Nanobody variants at a mixed hydrophobic and acidic site on NifZ

How do you cover a surface that is partly greasy and partly charged? That is the problem posed by this site on the bacterial nitrogen fixation protein NifZ, where aromatic and aliphatic side chains lie close to carboxylates and exposed backbone. Burying the former takes water away from the latter, which then need new partners.

The target sequence is: MKYPDGQEVKLGDRVKLGQDDGGVVLCSIDTGEYSDEHSEAQWGYLKKGVMIDFPKYGLIHFEEPDPDLQLIARK

Our starting nanobody is: EVQLVESGGGVVQPGGSLRLSCAASGFTGSFVAMYWYRQAAGIERELIASIDSGGSTYYVDSVKGRFTISRDNSENTMYLQMNSLRAEDTGLYYCTASTYIGGFRHFFQPDKYWGQGTLVTVSS

Here is the predicted structure of the unmutated complex.
């Protein structure tokens, strides 16, 4: 999965969706990037996409690229 | 606020059966899908079964053929019929659900809002 600017979505990215700029990429099912807290056993069944946790909206699964999803910061 | 409450756990012998329930409150829409997860001691929480609004189901291999997920869409209620229980099925069972808001799939109760779960103990 890629941002509108062509960069690949990566575990730990800080992202913006509309007015919520506090999103954090928890895992990428597309690339097999998981953590101890967000593992393949927990989310791999979704087959593709990324999981992003937003302070206001909670946990969102993106199956496809979204033009409104923007990278704000990367470690 | 949307709440999903698990119930129906208990102590059973190997080969026994239990039926778990997941009741939603505070939500007036329709869930796109509902999910059962379990967490055994020393093991990460794992998805074990899901069911969508059209009745399509998914099971992980370790429960396939033994567990049956079902739902009542009119009540936003989901059930897990667990047959032929084994010692390795012991653990806390959690439910969650997803819906579409603004074209995005939102999961209820992961991370910040996991419920208490319902404890299943399979022991002789």

All structures and binding effects here are predicted by computation, not measured at the bench. Residues are numbered sequentially along each chain, without an antibody numbering scheme.

The starting binder meets two regions. Its Tyr35 in CDR1 and its framework residues Tyr37 and Leu47 gather around Tyr45, in a helical stretch of the target. Its CDR3 loop runs along the target strand from Leu59 to Phe62. At each step we mutate the baseline, meaning the best design so far, and compare the result with it.

Step 1. We begin with R105I in CDR3, which scores far below the baseline. The binder's Arg105 pairs its backbone with that of target His61, rests against that residue, and forms a salt bridge with target Glu63. With isoleucine, the calculation cannot place the binder reliably. Losing the charge and adding a branch beside the backbone may both contribute. We keep arginine.

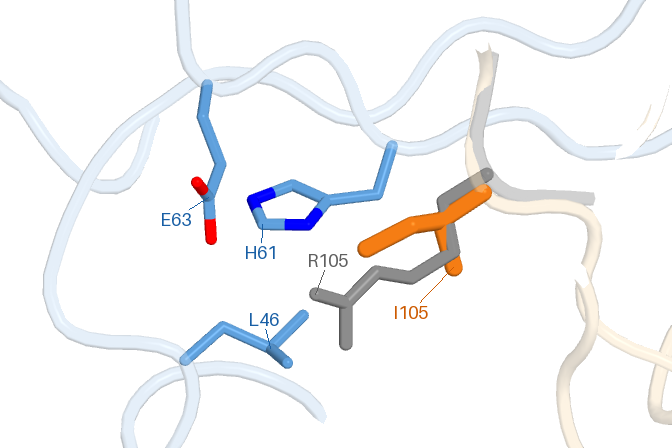
R105I near target Leu46, His61 and Glu63, with the old side chain in gray, the new one in orange and target residues in blue. The close-ups each come from a single predicted structure, whose polar contacts are dashed; the text counts only contacts that most of the models share.

Step 2. The pair V32D/H106R ranks higher and becomes the baseline. Binder position 32, in CDR1, has no lasting contact with the target before or after. In CDR3, Arg106 keeps histidine's hydrogen bond to the backbone of target Tyr57 and its contact with Ile60, but no longer lies against Tyr57. Next door, binder Arg105 gains another hydrogen bond to target His61. We cannot tell which mutation brings the benefit.

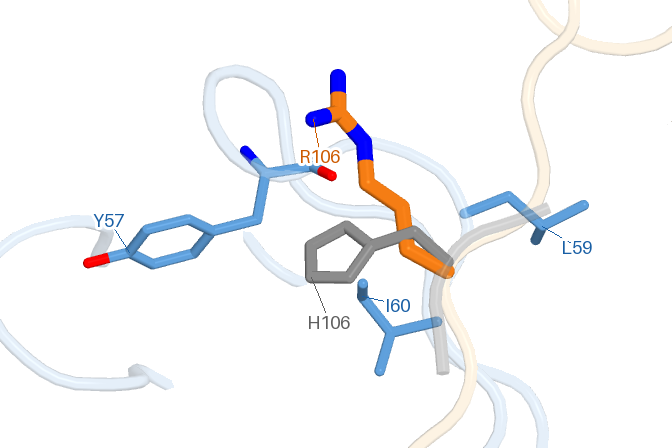
H106R beside target Tyr57, Leu59 and Ile60.

Step 3. Q109G, in CDR3, is favored by the calculation, and we carry it forward. Neither glutamine nor glycine touches the target consistently, so the contacts offer no explanation. Glycine allows backbone angles that other residues resist, which might let the loop settle more comfortably.

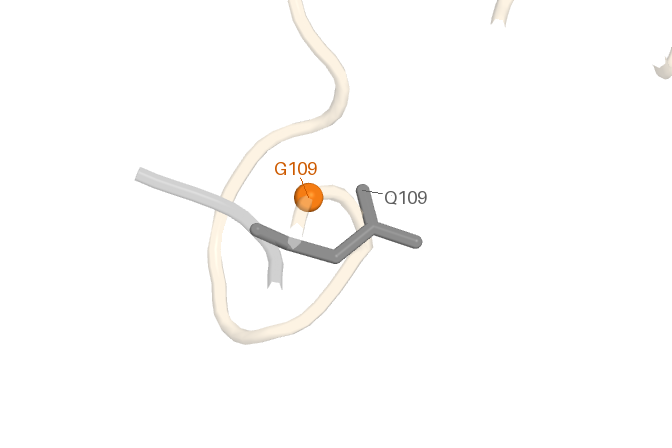
Q109G, with no target residue close enough to be drawn.

Step 4. With G103H, also in CDR3, the design ranks about level with the baseline. Gly103 only grazes target Glu63 and Glu64, and histidine finds no steady partner. The extra hydrogen bond from binder Arg105 to target His61 disappears at no evident cost, suggesting that it is not decisive by itself. Glycine stays.

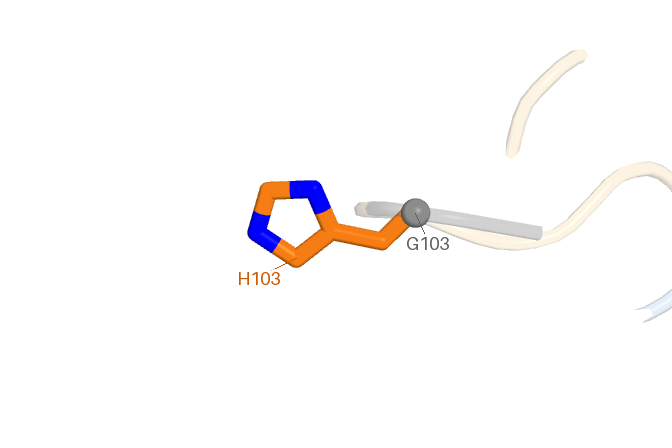
G103H, with no target residue near enough to show.

Step 5. R105L is expected to hurt. Leucine preserves the backbone pairing and the packing with target His61, but lacks arginine's additional hydrogen bond to it. Since that bond seemed dispensable a moment ago, the loss of positive charge near target Glu63 may matter more. The penalty is milder than isoleucine's, although the baselines differ, and we retain Arg105.

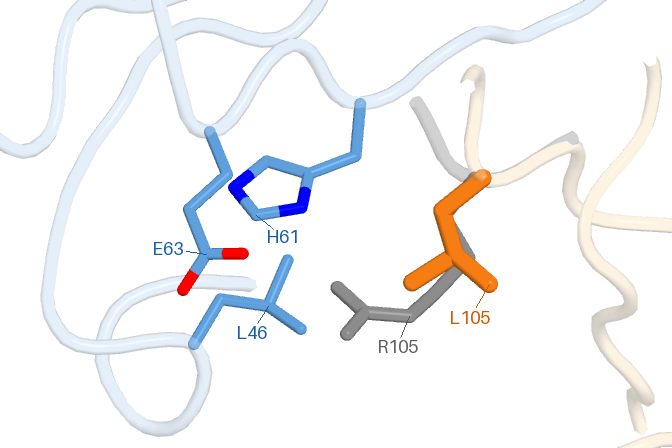
R105L with target Leu46, His61 and Glu63.

Step 6. Two CDR3 mutations, Y100E/F107Y, together rank far lower. In the baseline, binder Tyr100 brushes target Glu63, while Phe107 nestles among target Trp43, Leu46, Met51, Leu59 and His61 and pairs its backbone with Leu59. The variant has no dependable bound structure. A new acid near Glu63 could be the trouble, as could a hydroxyl in a greasy pocket, and this step cannot separate them. Neither is kept.

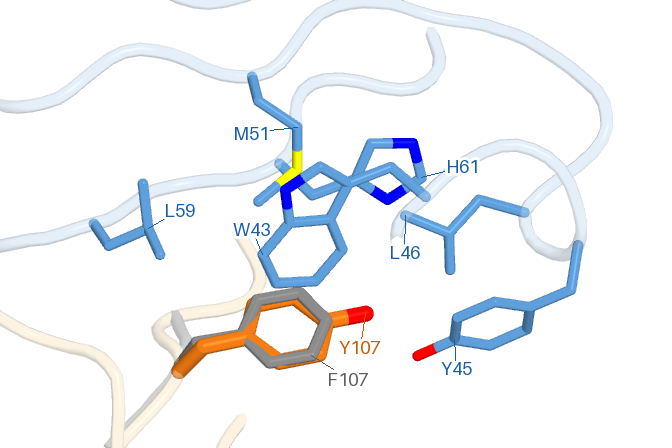
F107Y among target Trp43, Tyr45, Leu46, Met51, Leu59 and His61.

Step 7. On its own, F107Y is predicted to be very harmful. Where phenylalanine sits snugly between the target's helical stretch and its strands, tyrosine leaves the placement of the whole binder uncertain. One added hydroxyl is therefore enough, with no change at position 100. The likely reason is that the pocket has neither room nor a hydrogen-bonding partner for it. The baseline stands.

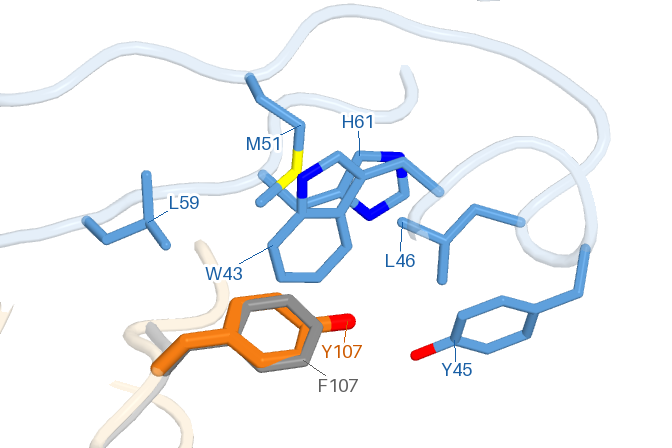
F107Y surrounded by target Trp43, Tyr45, Leu46, Met51, Leu59 and His61.

Step 8. R106P scores below the baseline. Arginine hydrogen-bonds to the backbone of target Tyr57 and leans on Ile60, whereas proline only skims target Leu59 and Ile60. Proline has no hydrogen-bond donor in its side chain or backbone, so it plausibly cannot replace a link that both histidine and arginine supply. Arg106 remains.

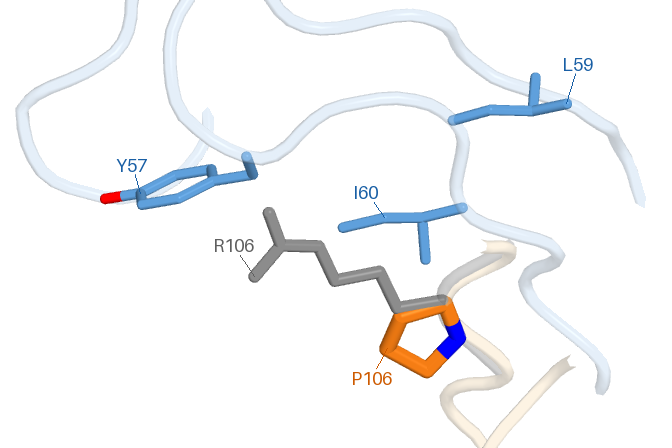
R106P next to target Tyr57, Leu59 and Ile60.

Step 9. The combination R105W/F107Y is strongly disfavored by the calculation. The original residues hold the target strand at His61 and Leu59, and with both replaced no convincing complex emerges. Because F107Y alone carries a large penalty, we learn little about tryptophan at position 105. We drop both mutations.

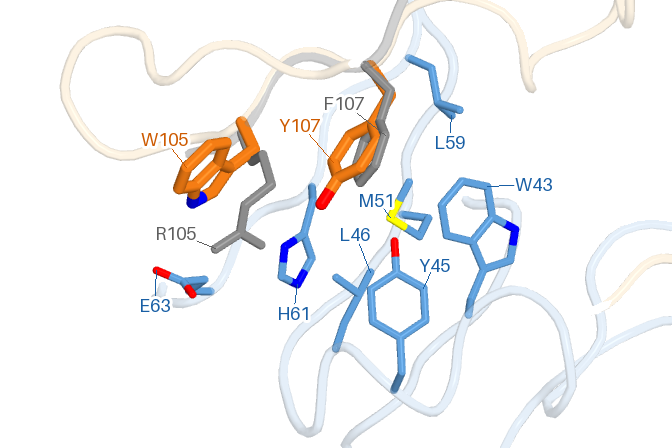
R105W/F107Y with target residues including Trp43, Met51, Leu59, His61 and Glu63.

Step 10. Y35F/G103N, spanning CDR1 and CDR3, ranks lower and is set aside. Phe35 still rests on target Tyr45, while Asn103 has no stable contact in place of glycine's glancing ones. Elsewhere, binder Tyr37 gains a hydrogen bond to the backbone of target Gln42, binder Trp114 loses its packing on Gln42, and binder Arg105 loses its extra bond to target His61. From this step alone, we cannot blame either mutation.

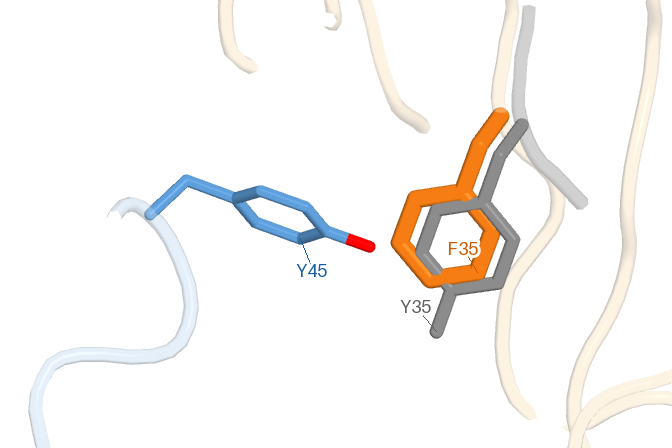
Y35F beside target Tyr45.

Step 11. Y35E is predicted to be harmless, though no improvement, so Tyr35 stays. Glutamate scarcely reaches target Tyr45, against which the original ring packs. Binder Tyr37 also gives up its packing and hydrogen bond with Tyr45, bonding instead to the backbone of target Gln42, and the extra bond from binder Arg105 to target His61 goes. These contacts do not explain why the design holds its rank.

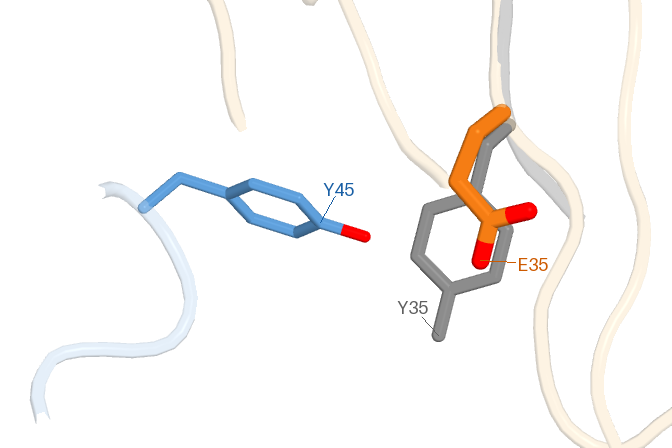
Y35E beside target Tyr45.

Step 12. Taken alone, Y35F is disfavored, so step 10 needs no contribution from G103N to rank lower. The ring still meets target Tyr45, and binder Tyr37 again bonds to the backbone of target Gln42. Binder Glu46 loses contact with target Ala41, and binder Arg105 its extra bond to target His61. Since glutamate is tolerated and phenylalanine is not, position 35 may prefer a polar tip, though no direct contact shows why. We keep tyrosine.

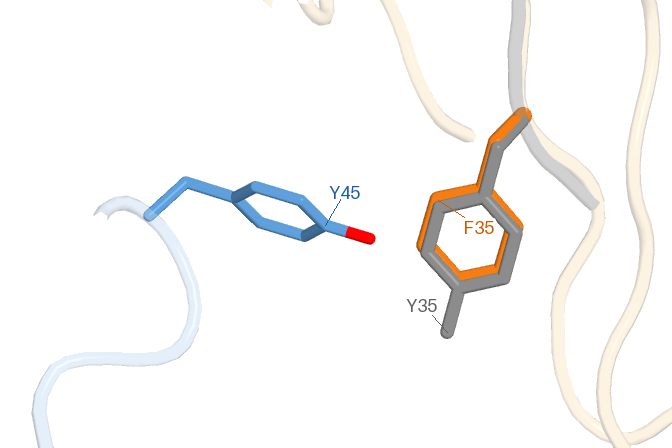
Y35F and the neighboring target residue Tyr45.

Step 13. G103R scores about the same as the baseline. Arginine exchanges glycine's faint contacts with target Glu63 and Glu64 for a salt bridge with target Asp66, while binder Arg105 loses its extra bond to target His61. A new salt bridge need not be a net gain, perhaps because it costs both partners water and freedom of movement. The mutation is not carried forward.

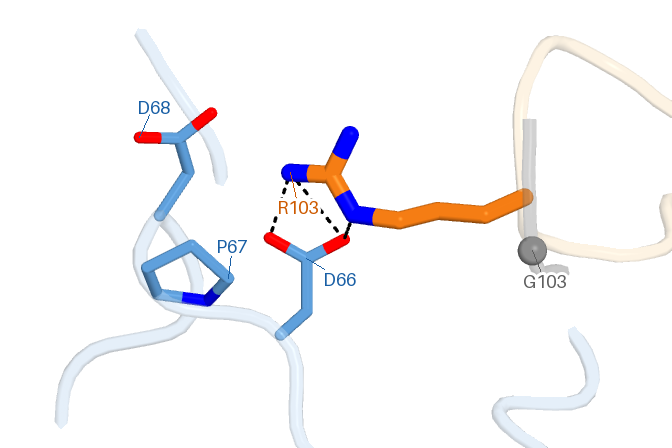
G103R near target Asp66, Pro67 and Asp68.

Step 14. F104L, in CDR3, is expected to help and joins the baseline. Leucine covers target Ile60 and Phe62 just as phenylalanine does, while framework Glu44 of the binder loses contact with target Ala41. Nothing in those contacts accounts for the gain, but this patch evidently does not require an aromatic ring. A more adaptable side chain may fit it more easily.

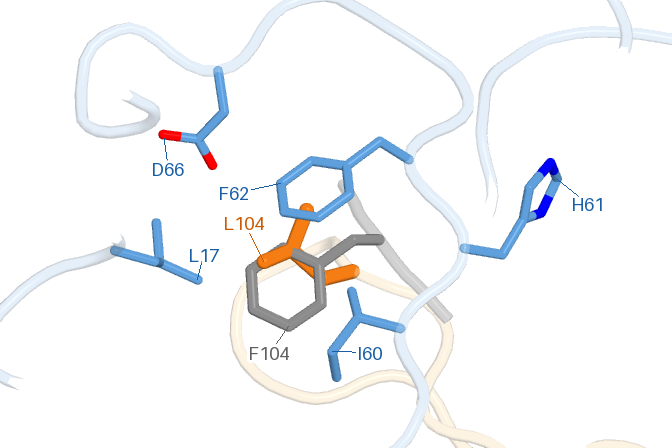
F104L with target Leu17, Ile60, His61, Phe62 and Asp66.

Step 15. F107E/D111N, both in CDR3, scores far below the baseline and is discarded. Phe107 fills the target's hydrophobic pocket, whereas Asp111 only lightly touches target Asp53 and Leu59. The variant cannot be positioned with any certainty. Putting a carboxylate in place of the buried ring is the likelier cause, in keeping with the tyrosine result, but neither mutation is tested alone.

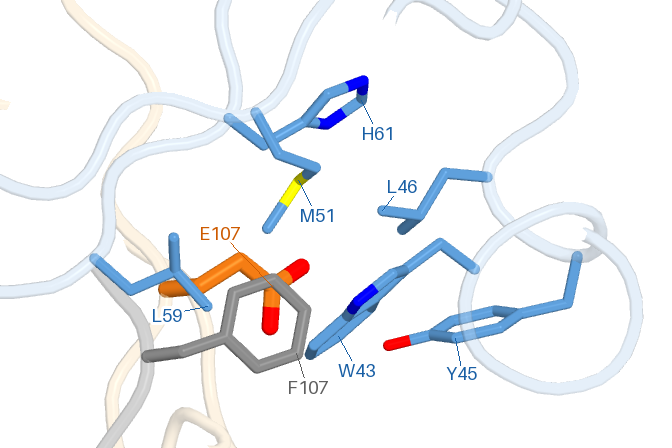
F107E among target Trp43, Tyr45, Leu46, Met51, Leu59 and His61.

Step 16. The CDR3 pair L104R/P110A is predicted to be helpful, and we adopt both. Arg104 keeps the packing on target Ile60 and Phe62, extends it to Leu17, and forms salt bridges with target Asp66 and Asp68. Its hydrocarbon stem seems suited to the greasy patch and its charged tip to the acids beyond. Ala110 retains proline's contact with target Trp43 but not Leu59. Arginine offers an appealing explanation, yet alanine may share the credit.

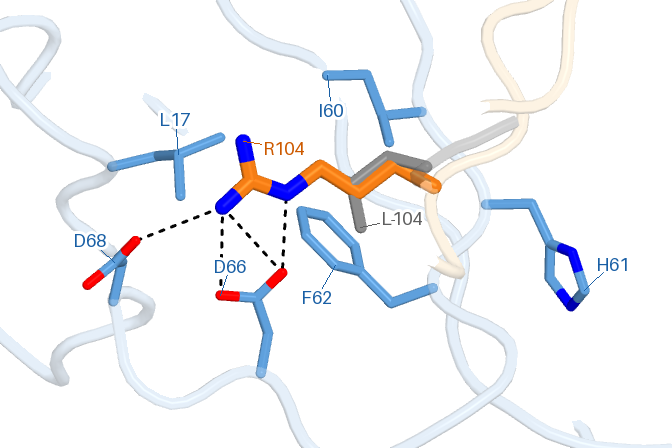
L104R with target Leu17, Ile60, His61, Phe62, Asp66 and Asp68.

Step 17. G103Y ranks far lower, so glycine stays. In this baseline, Gly103 makes a backbone-to-backbone hydrogen bond with target Glu63. Tyrosine loses it and merely grazes target Asp66, and binder Arg105 loses its extra bond to target His61. Histidine and arginine are tolerated here on an earlier baseline that lacks the backbone bond. The loop may now depend on glycine, or tyrosine may be an especially poor fit.

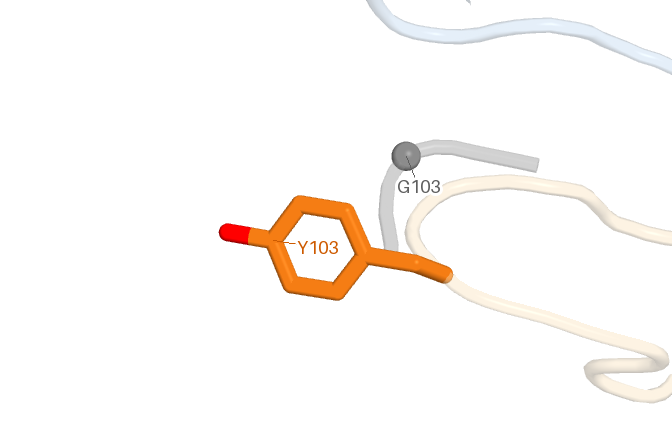
G103Y, with the old binder laid onto the new pose and no target residue close enough to be drawn.

The highest-ranked design is the one from step 16. It differs from the start by V32D/F104R/H106R/Q109G/P110A, scores far above it, and has a confidently predicted interface.

Its sequence is: EVQLVESGGGVVQPGGSLRLSCAASGFTGSFDAMYWYRQAAGIERELIASIDSGGSTYYVDSVKGRFTISRDNSENTMYLQMNSLRAEDTGLYYCTASTYIGGRRRFFGADKYWGQGTLVTVSS

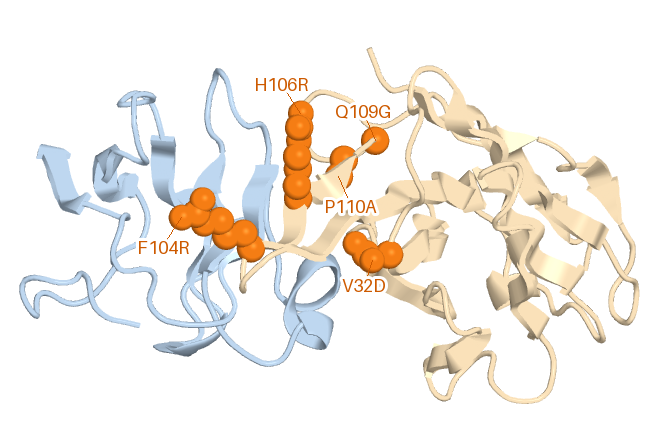
The whole final complex, with the target in pale blue, the binder in pale orange and side chains that differ from the start as orange spheres.

So what does this target want? The predictions favor a CDR3 that pairs backbone to backbone with the target, joining binder Phe107, Arg105 and Gly103 to target Leu59, His61 and Glu63, respectively. Phenylalanine at 107 fills the hydrophobic pocket, and arginine at 105 complements target Glu63. At binder position 104, leucine is preferred to phenylalanine, and arginine, which spans both the greasy patch and its acidic rim, ranks higher still when accompanied by Ala110. Position 106 appears to want a hydrogen-bond donor for the backbone of target Tyr57, with arginine favored in company with Asp32. Glycine is favored at 109 despite making no steady contact.

On the helical side, the best model sets binder Tyr35, Tyr37 and Leu47 around target Tyr45, and binder Trp114 against target Gln42 and Trp43. Position 35 accepts either tyrosine or glutamate.

The predictions argue most strongly against a polar group at binder position 107, isoleucine at 105 and, in the final loop, tyrosine at 103. They also disfavor leucine at 105, proline at 106 and phenylalanine at 35.